Client: The target is the His-Xaa-Ser system protein HxsD from Bacteroidota, possibly just one domain of it: MKDIIKLNNELHFSLNEEIYSEDVVYKCFYWYGADFNIDINKIDSMFLINITSKLDSINHNELLVKIKQDLIDFKLRDIVTKETKNIRELLIAKAFAHFESDDNPLTEISDPIGFDPTNF

The starting binder is a nanobody, numbered sequentially along its chain: QVQLVESGGGLVQAGGSLRLSCAASGFTGDVWRMEWYRQAPGKEREGVASIYISGHGTRYADSVKGRFTISRDNAKNTVYLQMNSLKPEDTAVYYCNVEELIGKYSSVEYWGQGTQVTVSA

This is the structural model for those sequences.
Amino acid sequence: MKDIIKLNNELHFSLNEEIYSEDVVYKCFYWYGADFNIDINKIDSMFLINITSKLDSINHNELLVKIKQDLIDFKLRDIVTKETKNIRELLIAKAFAHFESDDNPLTEISDPIGFDPTNF
Amino acid sequence: QVQLVESGGGLVQAGGSLRLSCAASGFTGDVWRMEWYRQAPGKEREGVASIYISGHGTRYADSVKGRFTISRDNAKNTVYLQMNSLKPEDTAVYYCNVEELIGKYSSVEYWGQGTQVTVSA
């Protein structure tokens, strides 16, 4: 988080796309729309975030602490989602190939990964 | 019950235009992201365009930039794909994909049944 500008009821800063993916940025700030007007622009690999409170004033430091924590939480969830998506797609392809085999069907779809996606 | 209804596909000559629609209904949460994918015979499914609930943050595959435009109507929960200057290589089944927020960090994806787009030379 860089180039922080604090004005009356406004907060402006930039986020690096290499640190925070587009999904992370948009999903995170989606939840701010009830109390804030959020404007997100992307220039090259930087997101420019402009936040305006719907009220006359804001506590900039309190809002920044919340945003920093939320960005971490959404980033962690995004990493887990993307890593498990690839694993799920591989497991589905493996199960599909097993299901359509003309050989004696194997009954060990849940091995060797150590858990069955249906139990997860 | 969640439903995605795609429409607007068909046969068109090269250089022509089509407008795809995907009407999304039956959601209890917000549809925060809507996307179009396509799959040509014998090829992997690829992303075509995406749009976030704000109407900003559109993304396009390089092969369609400048020719295709994604948009959404949040009141109708409908996403559109305006396809201009169509080429034979745009021939594919086009799929609507939407992501519903079911919690602060949790979401579910849904896929439409697909609509065929055929571009003749």

Consultant: Every structure and binding effect discussed here is computed, not measured.

Client: The first mutant combines L101F and S107L in CDR3. How does it fare?

Consultant: It is a better predicted binder and becomes the working design. The binder's Leu101 lies against the target's Lys27, Tyr30 and Trp31; in a shifted pose, Phe101 keeps these and also reaches Phe74. The binder's Ser107 only grazes target Lys27, whereas Leu107 rests against it. Larger nonpolar side chains plausibly cover this surface better, though the pair doesn't reveal each edit's share.

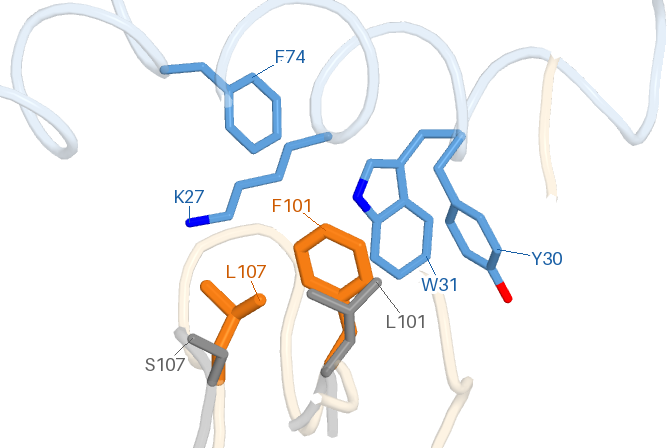
L101F and S107L beside target Lys27, Tyr30, Trp31 and Phe74, with old side chains gray, new ones orange and target residues blue. Throughout, dashed lines are the polar contacts of just the one model drawn; the text goes by what most predictions agree on, which may be fewer bonds.

Client: What about F101R together with Y105S, also in CDR3?

Consultant: Predicted binding is much weaker, with no reliable placement of the binder. The mutant gives up both Phe101 and the Tyr105 ring, which sits against the target's Asp73, Phe74 and Arg77 and hydrogen-bonds to Asp73. Arginine may be unwelcome near target Lys27, and serine may be too short to replace a ring, but neither edit can be blamed individually.

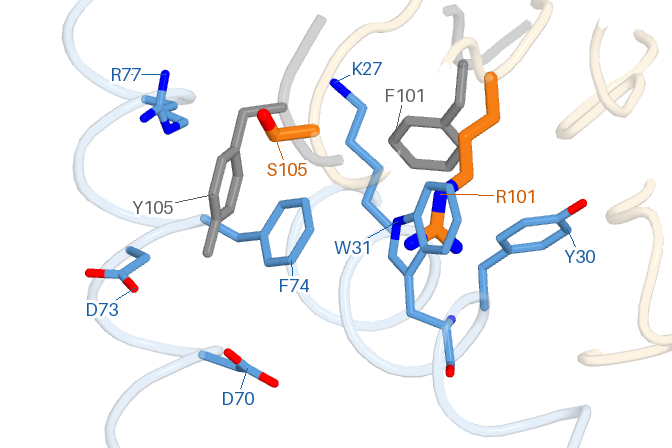
F101R and Y105S laid onto the earlier design's pose, with target Lys27, Tyr30, Trp31, Asp70, Asp73, Phe74 and Arg77.

Client: And L107R by itself?

Consultant: The calculation strongly disfavors it. Leu107 leans on the target's Lys27, while the arginine mutant has no dependable pose from which to read contacts. A likely reason is that it brings a positive charge up to a positive lysine.

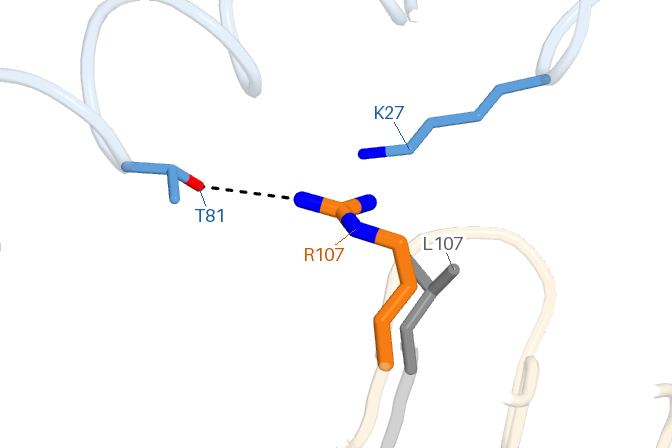
L107R with target Lys27 and Thr81.

Client: What does G103M do in CDR3?

Consultant: Predicted binding is essentially unchanged, so Gly103 stays. Glycine and methionine both just brush the target's Trp31, so the added side chain seems to find little to hold.

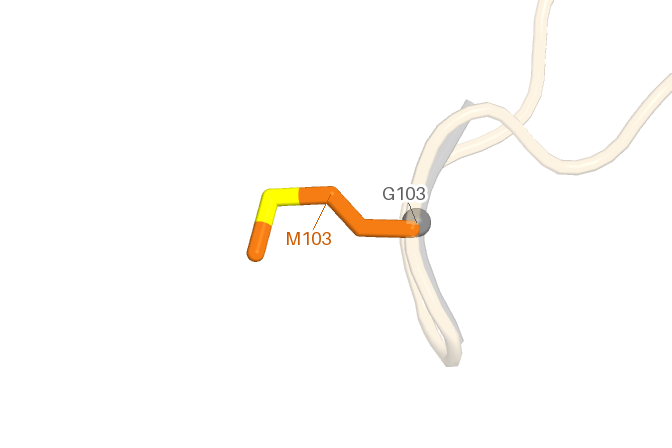
G103M, with no target residue near enough to be drawn.

Client: How about S54G, in CDR2?

Consultant: It comes out ahead in the prediction and is carried forward. Ser54 skims the target's Tyr26, Phe29 and Tyr30, and Gly54 only skims Tyr26 and Tyr30. However, the pose shifts, and the binder's neighboring Gly55 gains a backbone-to-backbone hydrogen bond with Ile40 on a target strand. Removing the polar serine side chain may help the loop settle there.

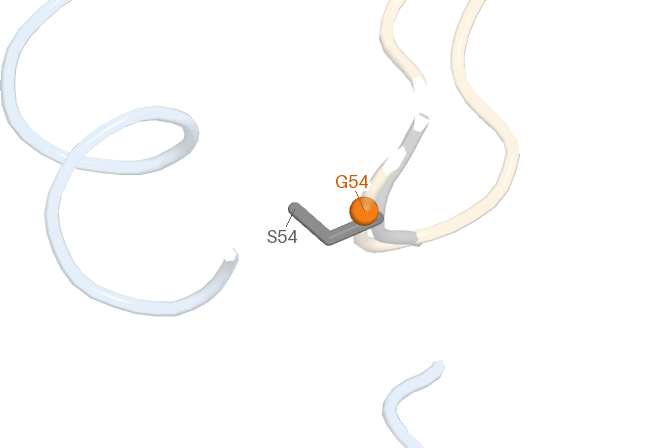
S54G, with the old binder laid onto the new pose and no target residue close enough to draw.

Client: What happens with Y52F in the same loop?

Consultant: The prediction is about level, and the working design keeps Tyr52. Either ring lies against the target's Glu22 and Tyr26, which suggests that the hydroxyl adds little at this stage.

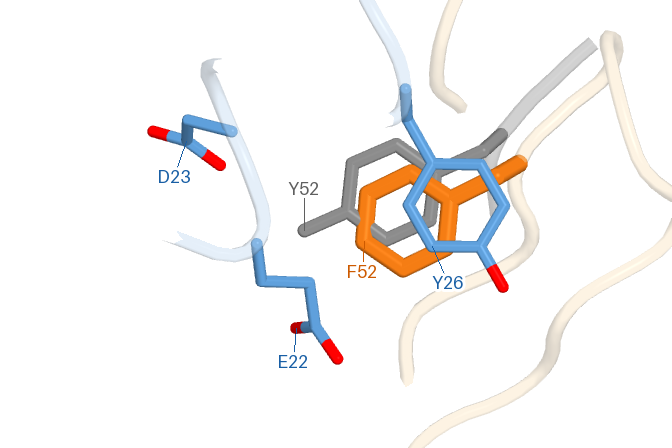
Y52F with target Glu22, Asp23 and Tyr26.

Client: And K104F, back in CDR3?

Consultant: That is a poorer predicted binder. Lys104 runs along the target's Trp31 and Phe74 and forms a salt bridge with its Asp70. In a shifted pose, Phe104 still meets both rings and gains a backbone hydrogen bond to Trp31, but it cannot pair with Asp70. The lost charge pairing is the probable cost.

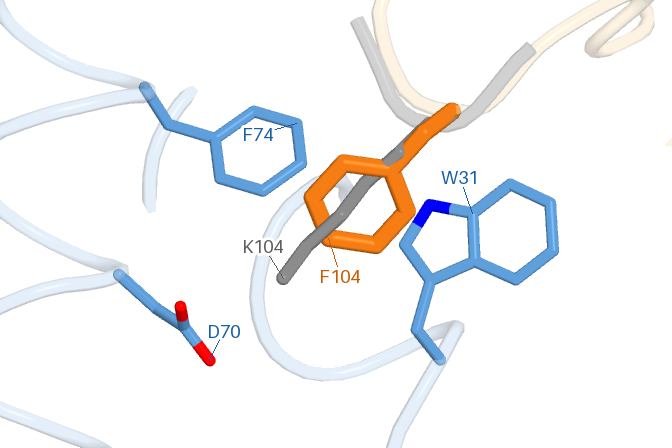
K104F with target Trp31, Asp70 and Phe74.

Client: Where does E100N, also in CDR3, land?

Consultant: It comes out behind in the prediction. Glu100 has no consistent target contact and Asn100 hardly reaches target Tyr30, yet the pose moves. The binder gains hydrogen bonds from Tyr52 to target Asp23, and from the backbones of Asp30 and Gly57 to target Tyr30 and Tyr26, respectively. It loses the Gly55 bond to target Ile40 and the Phe101 contact with target Phe74. Glu100 may therefore matter indirectly, by supporting the loop's arrangement.

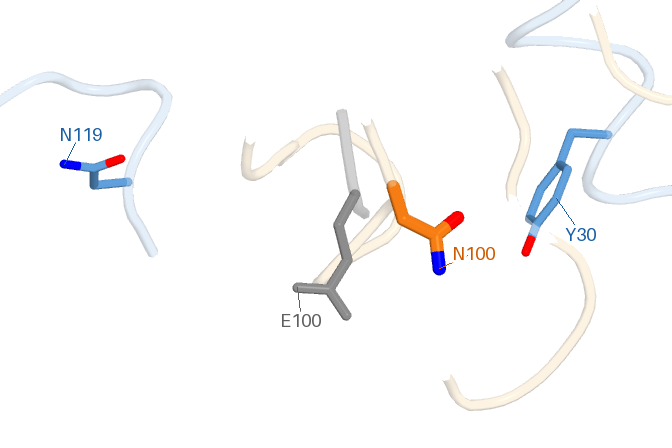
E100N with target Tyr30 and Asn119.

Client: What does G54V give in CDR2?

Consultant: Predicted binding is stronger, and this mutant is now the working design. Where glycine makes only glancing contact, Val54 nestles against the target's Tyr30, Gly33 and Ile38. Since glycine beats serine and valine beats glycine, smallness alone isn't the explanation. The site seems to reward a compact nonpolar group over a polar one.

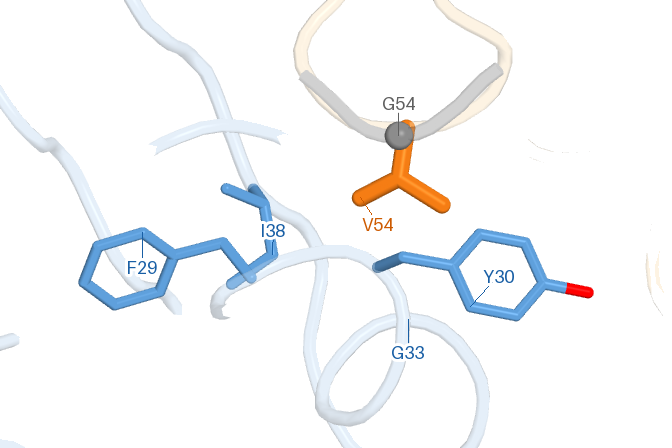
G54V with target Phe29, Tyr30, Gly33 and Ile38.

Client: And G55F, next door?

Consultant: Predicted binding is reduced. Phe55 spreads over the target's Tyr26, Phe29, Tyr30, Ile38 and Ile40, but the glycine's backbone bond to Ile40 disappears. The binder's Val54 also loses target Gly33 and Ile38, and its Tyr52 swaps a hydrogen bond with target Glu22 for one with Asp23. The ring apparently makes its contacts at the expense of the loop's close fit.

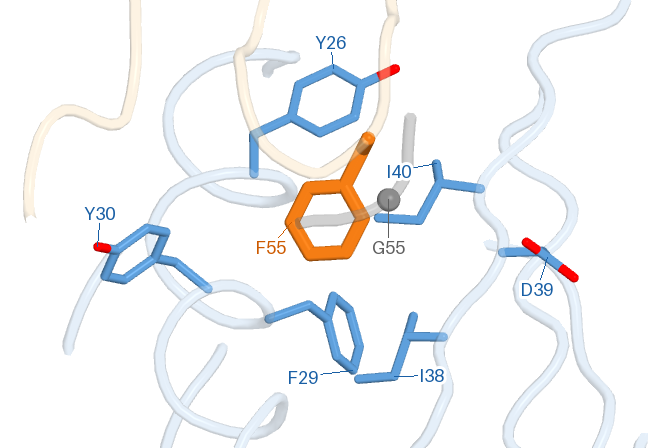
G55F with target Tyr26, Phe29, Tyr30, Ile38, Asp39 and Ile40.

Client: How does D30P in CDR1 compare?

Consultant: It is disfavored by the calculation. The binder's Asp30 both touches and hydrogen-bonds to the target's Tyr30. Proline touches target Tyr30 and Trp31 but makes no such bond. Farther away, binder Tyr52 loses its bond to target Glu22, and binder Phe101 parts from target Phe74. The missing polar group, proline's rigid backbone or both could be responsible.

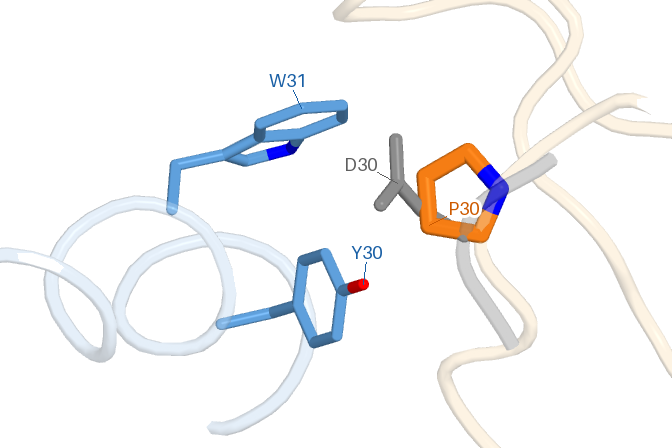
D30P with target Tyr30 and Trp31.

Client: What about K104R in CDR3?

Consultant: Predicted binding is about the same, so Lys104 remains. Arginine preserves the salt bridge to the target's Asp70 and adds a backbone hydrogen bond to Trp31, but it gives up lysine's snug contact with Trp31 and Phe74 and approaches the positive target Lys66. These effects may cancel. Taken with the phenylalanine mutant, this points to positive charge as the useful feature.

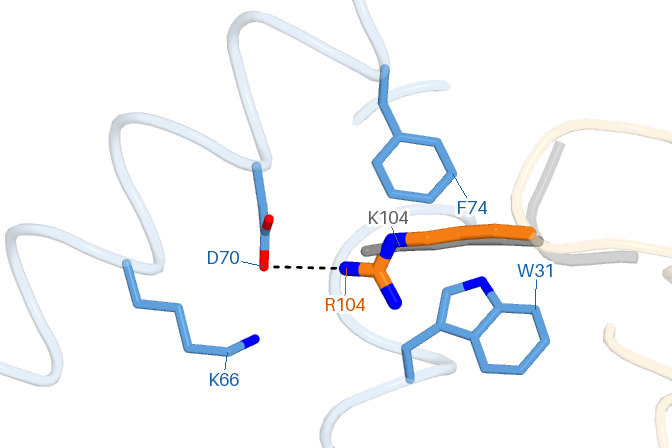
K104R with target Trp31, Lys66, Asp70 and Phe74.

Client: What if L107S restores the starting residue there?

Consultant: Predicted binding is weaker. Serine replaces leucine's nonpolar contact with target Lys27 by a hydrogen bond. The binder also gains a salt bridge from Glu99 to that lysine, a Lys104 backbone bond to target Trp31 and a Val54 contact with target Tyr26. Meanwhile, Val54 loses target Gly33 and Phe101 loses target Phe74. This mutant isolates Leu107 as helpful in the working design, perhaps because it covers the lysine's hydrocarbon stem and steadies nearby packing.

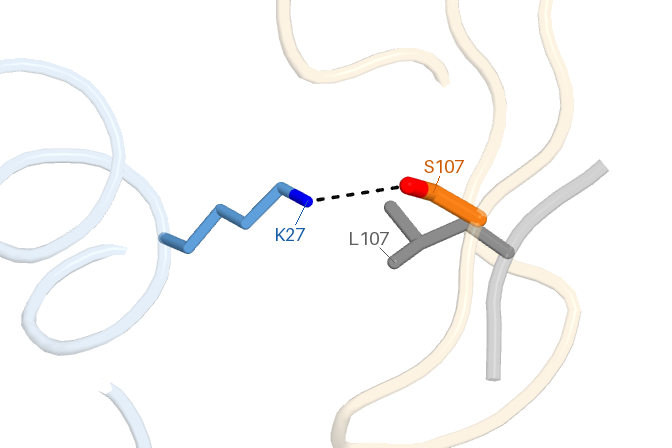
L107S with target Lys27.

Client: And Y105W in the same loop?

Consultant: It leaves predicted binding practically unchanged, and Tyr105 is kept. Tryptophan covers the same target residues, Asp73, Phe74 and Arg77, without the hydrogen bond to Asp73. That bond appears dispensable when a larger ring takes the place.

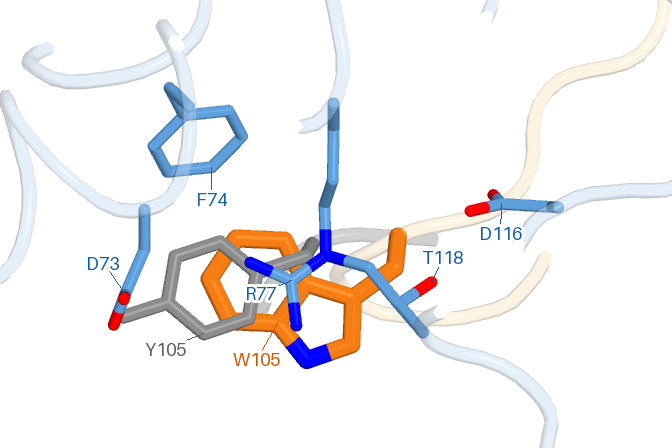
Y105W with target Asp73, Phe74, Arg77, Asp116 and Thr118.

Client: What does Y52G do in CDR2?

Consultant: It falls far behind in the prediction, and no trustworthy pose emerges. In the working design, Tyr52 lies against the target's Glu22 and Tyr26 and hydrogen-bonds to Glu22. Glycine offers no side chain for either job. Because phenylalanine is tolerated in the earlier mutant, the ring is probably the main loss.

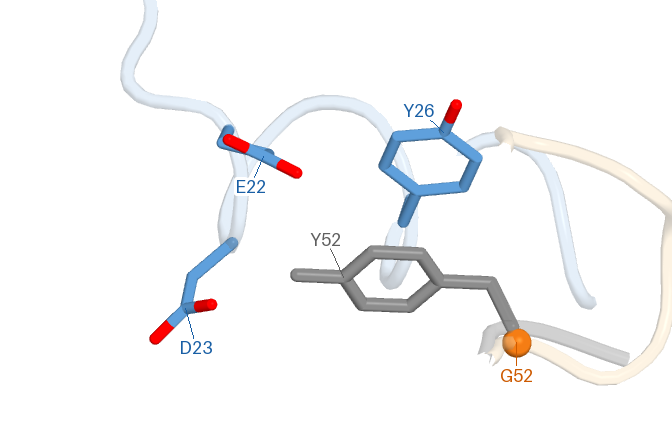
Y52G laid onto the earlier design's pose, with target Glu22, Asp23 and Tyr26.

Client: Which design is best overall?

Consultant: The one carrying S54V, L101F and S107L. It is a far better predicted binder than the start, although its modelled interface is only moderately certain.

Its sequence is: QVQLVESGGGLVQAGGSLRLSCAASGFTGDVWRMEWYRQAPGKEREGVASIYIVGHGTRYADSVKGRFTISRDNAKNTVYLQMNSLKPEDTAVYYCNVEEFIGKYSLVEYWGQGTQVTVSA

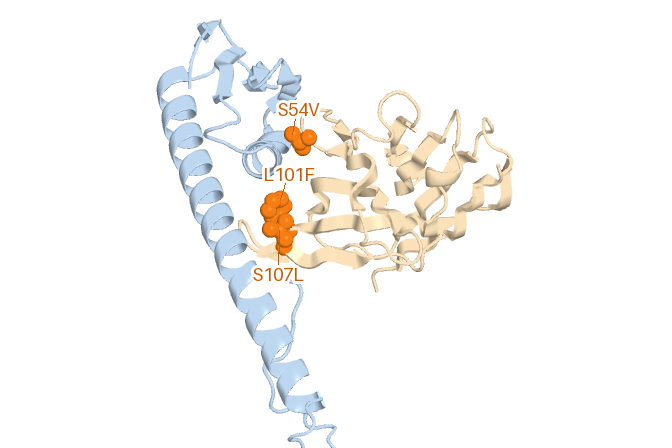
The final complex, with the target pale blue, the binder pale orange and side chains that differ from the start as orange spheres.

Client: So what does this target want from a binder?

Consultant: The predictions favor nonpolar cover of the target's helical surface around Lys27, Tyr30, Trp31 and Phe74. Binder Phe101 spans it, though that edit is never assessed alone, and Leu107 shields target Lys27. They also favor aromatic rings at binder positions 52 and 105, with clearer evidence at 52, and a positive side chain at 104 for target Asp70. At the target's strand, compact Val54 and unencumbered Gly55 do best.

The binder's Asp30 and Glu100 are worth keeping. Its Trp32 sits on the target helix, and its Arg33 and Arg59 pair with target Asp23 and Glu22, respectively, but no mutant probes those three.

The predictions argue against arginine or serine at binder position 107, a bulky ring at 55, proline at 30, stripping the ring from 52, replacing the charge at 104 with a ring, and combining F101R with Y105S. New contacts tend not to pay when they disturb the existing fit.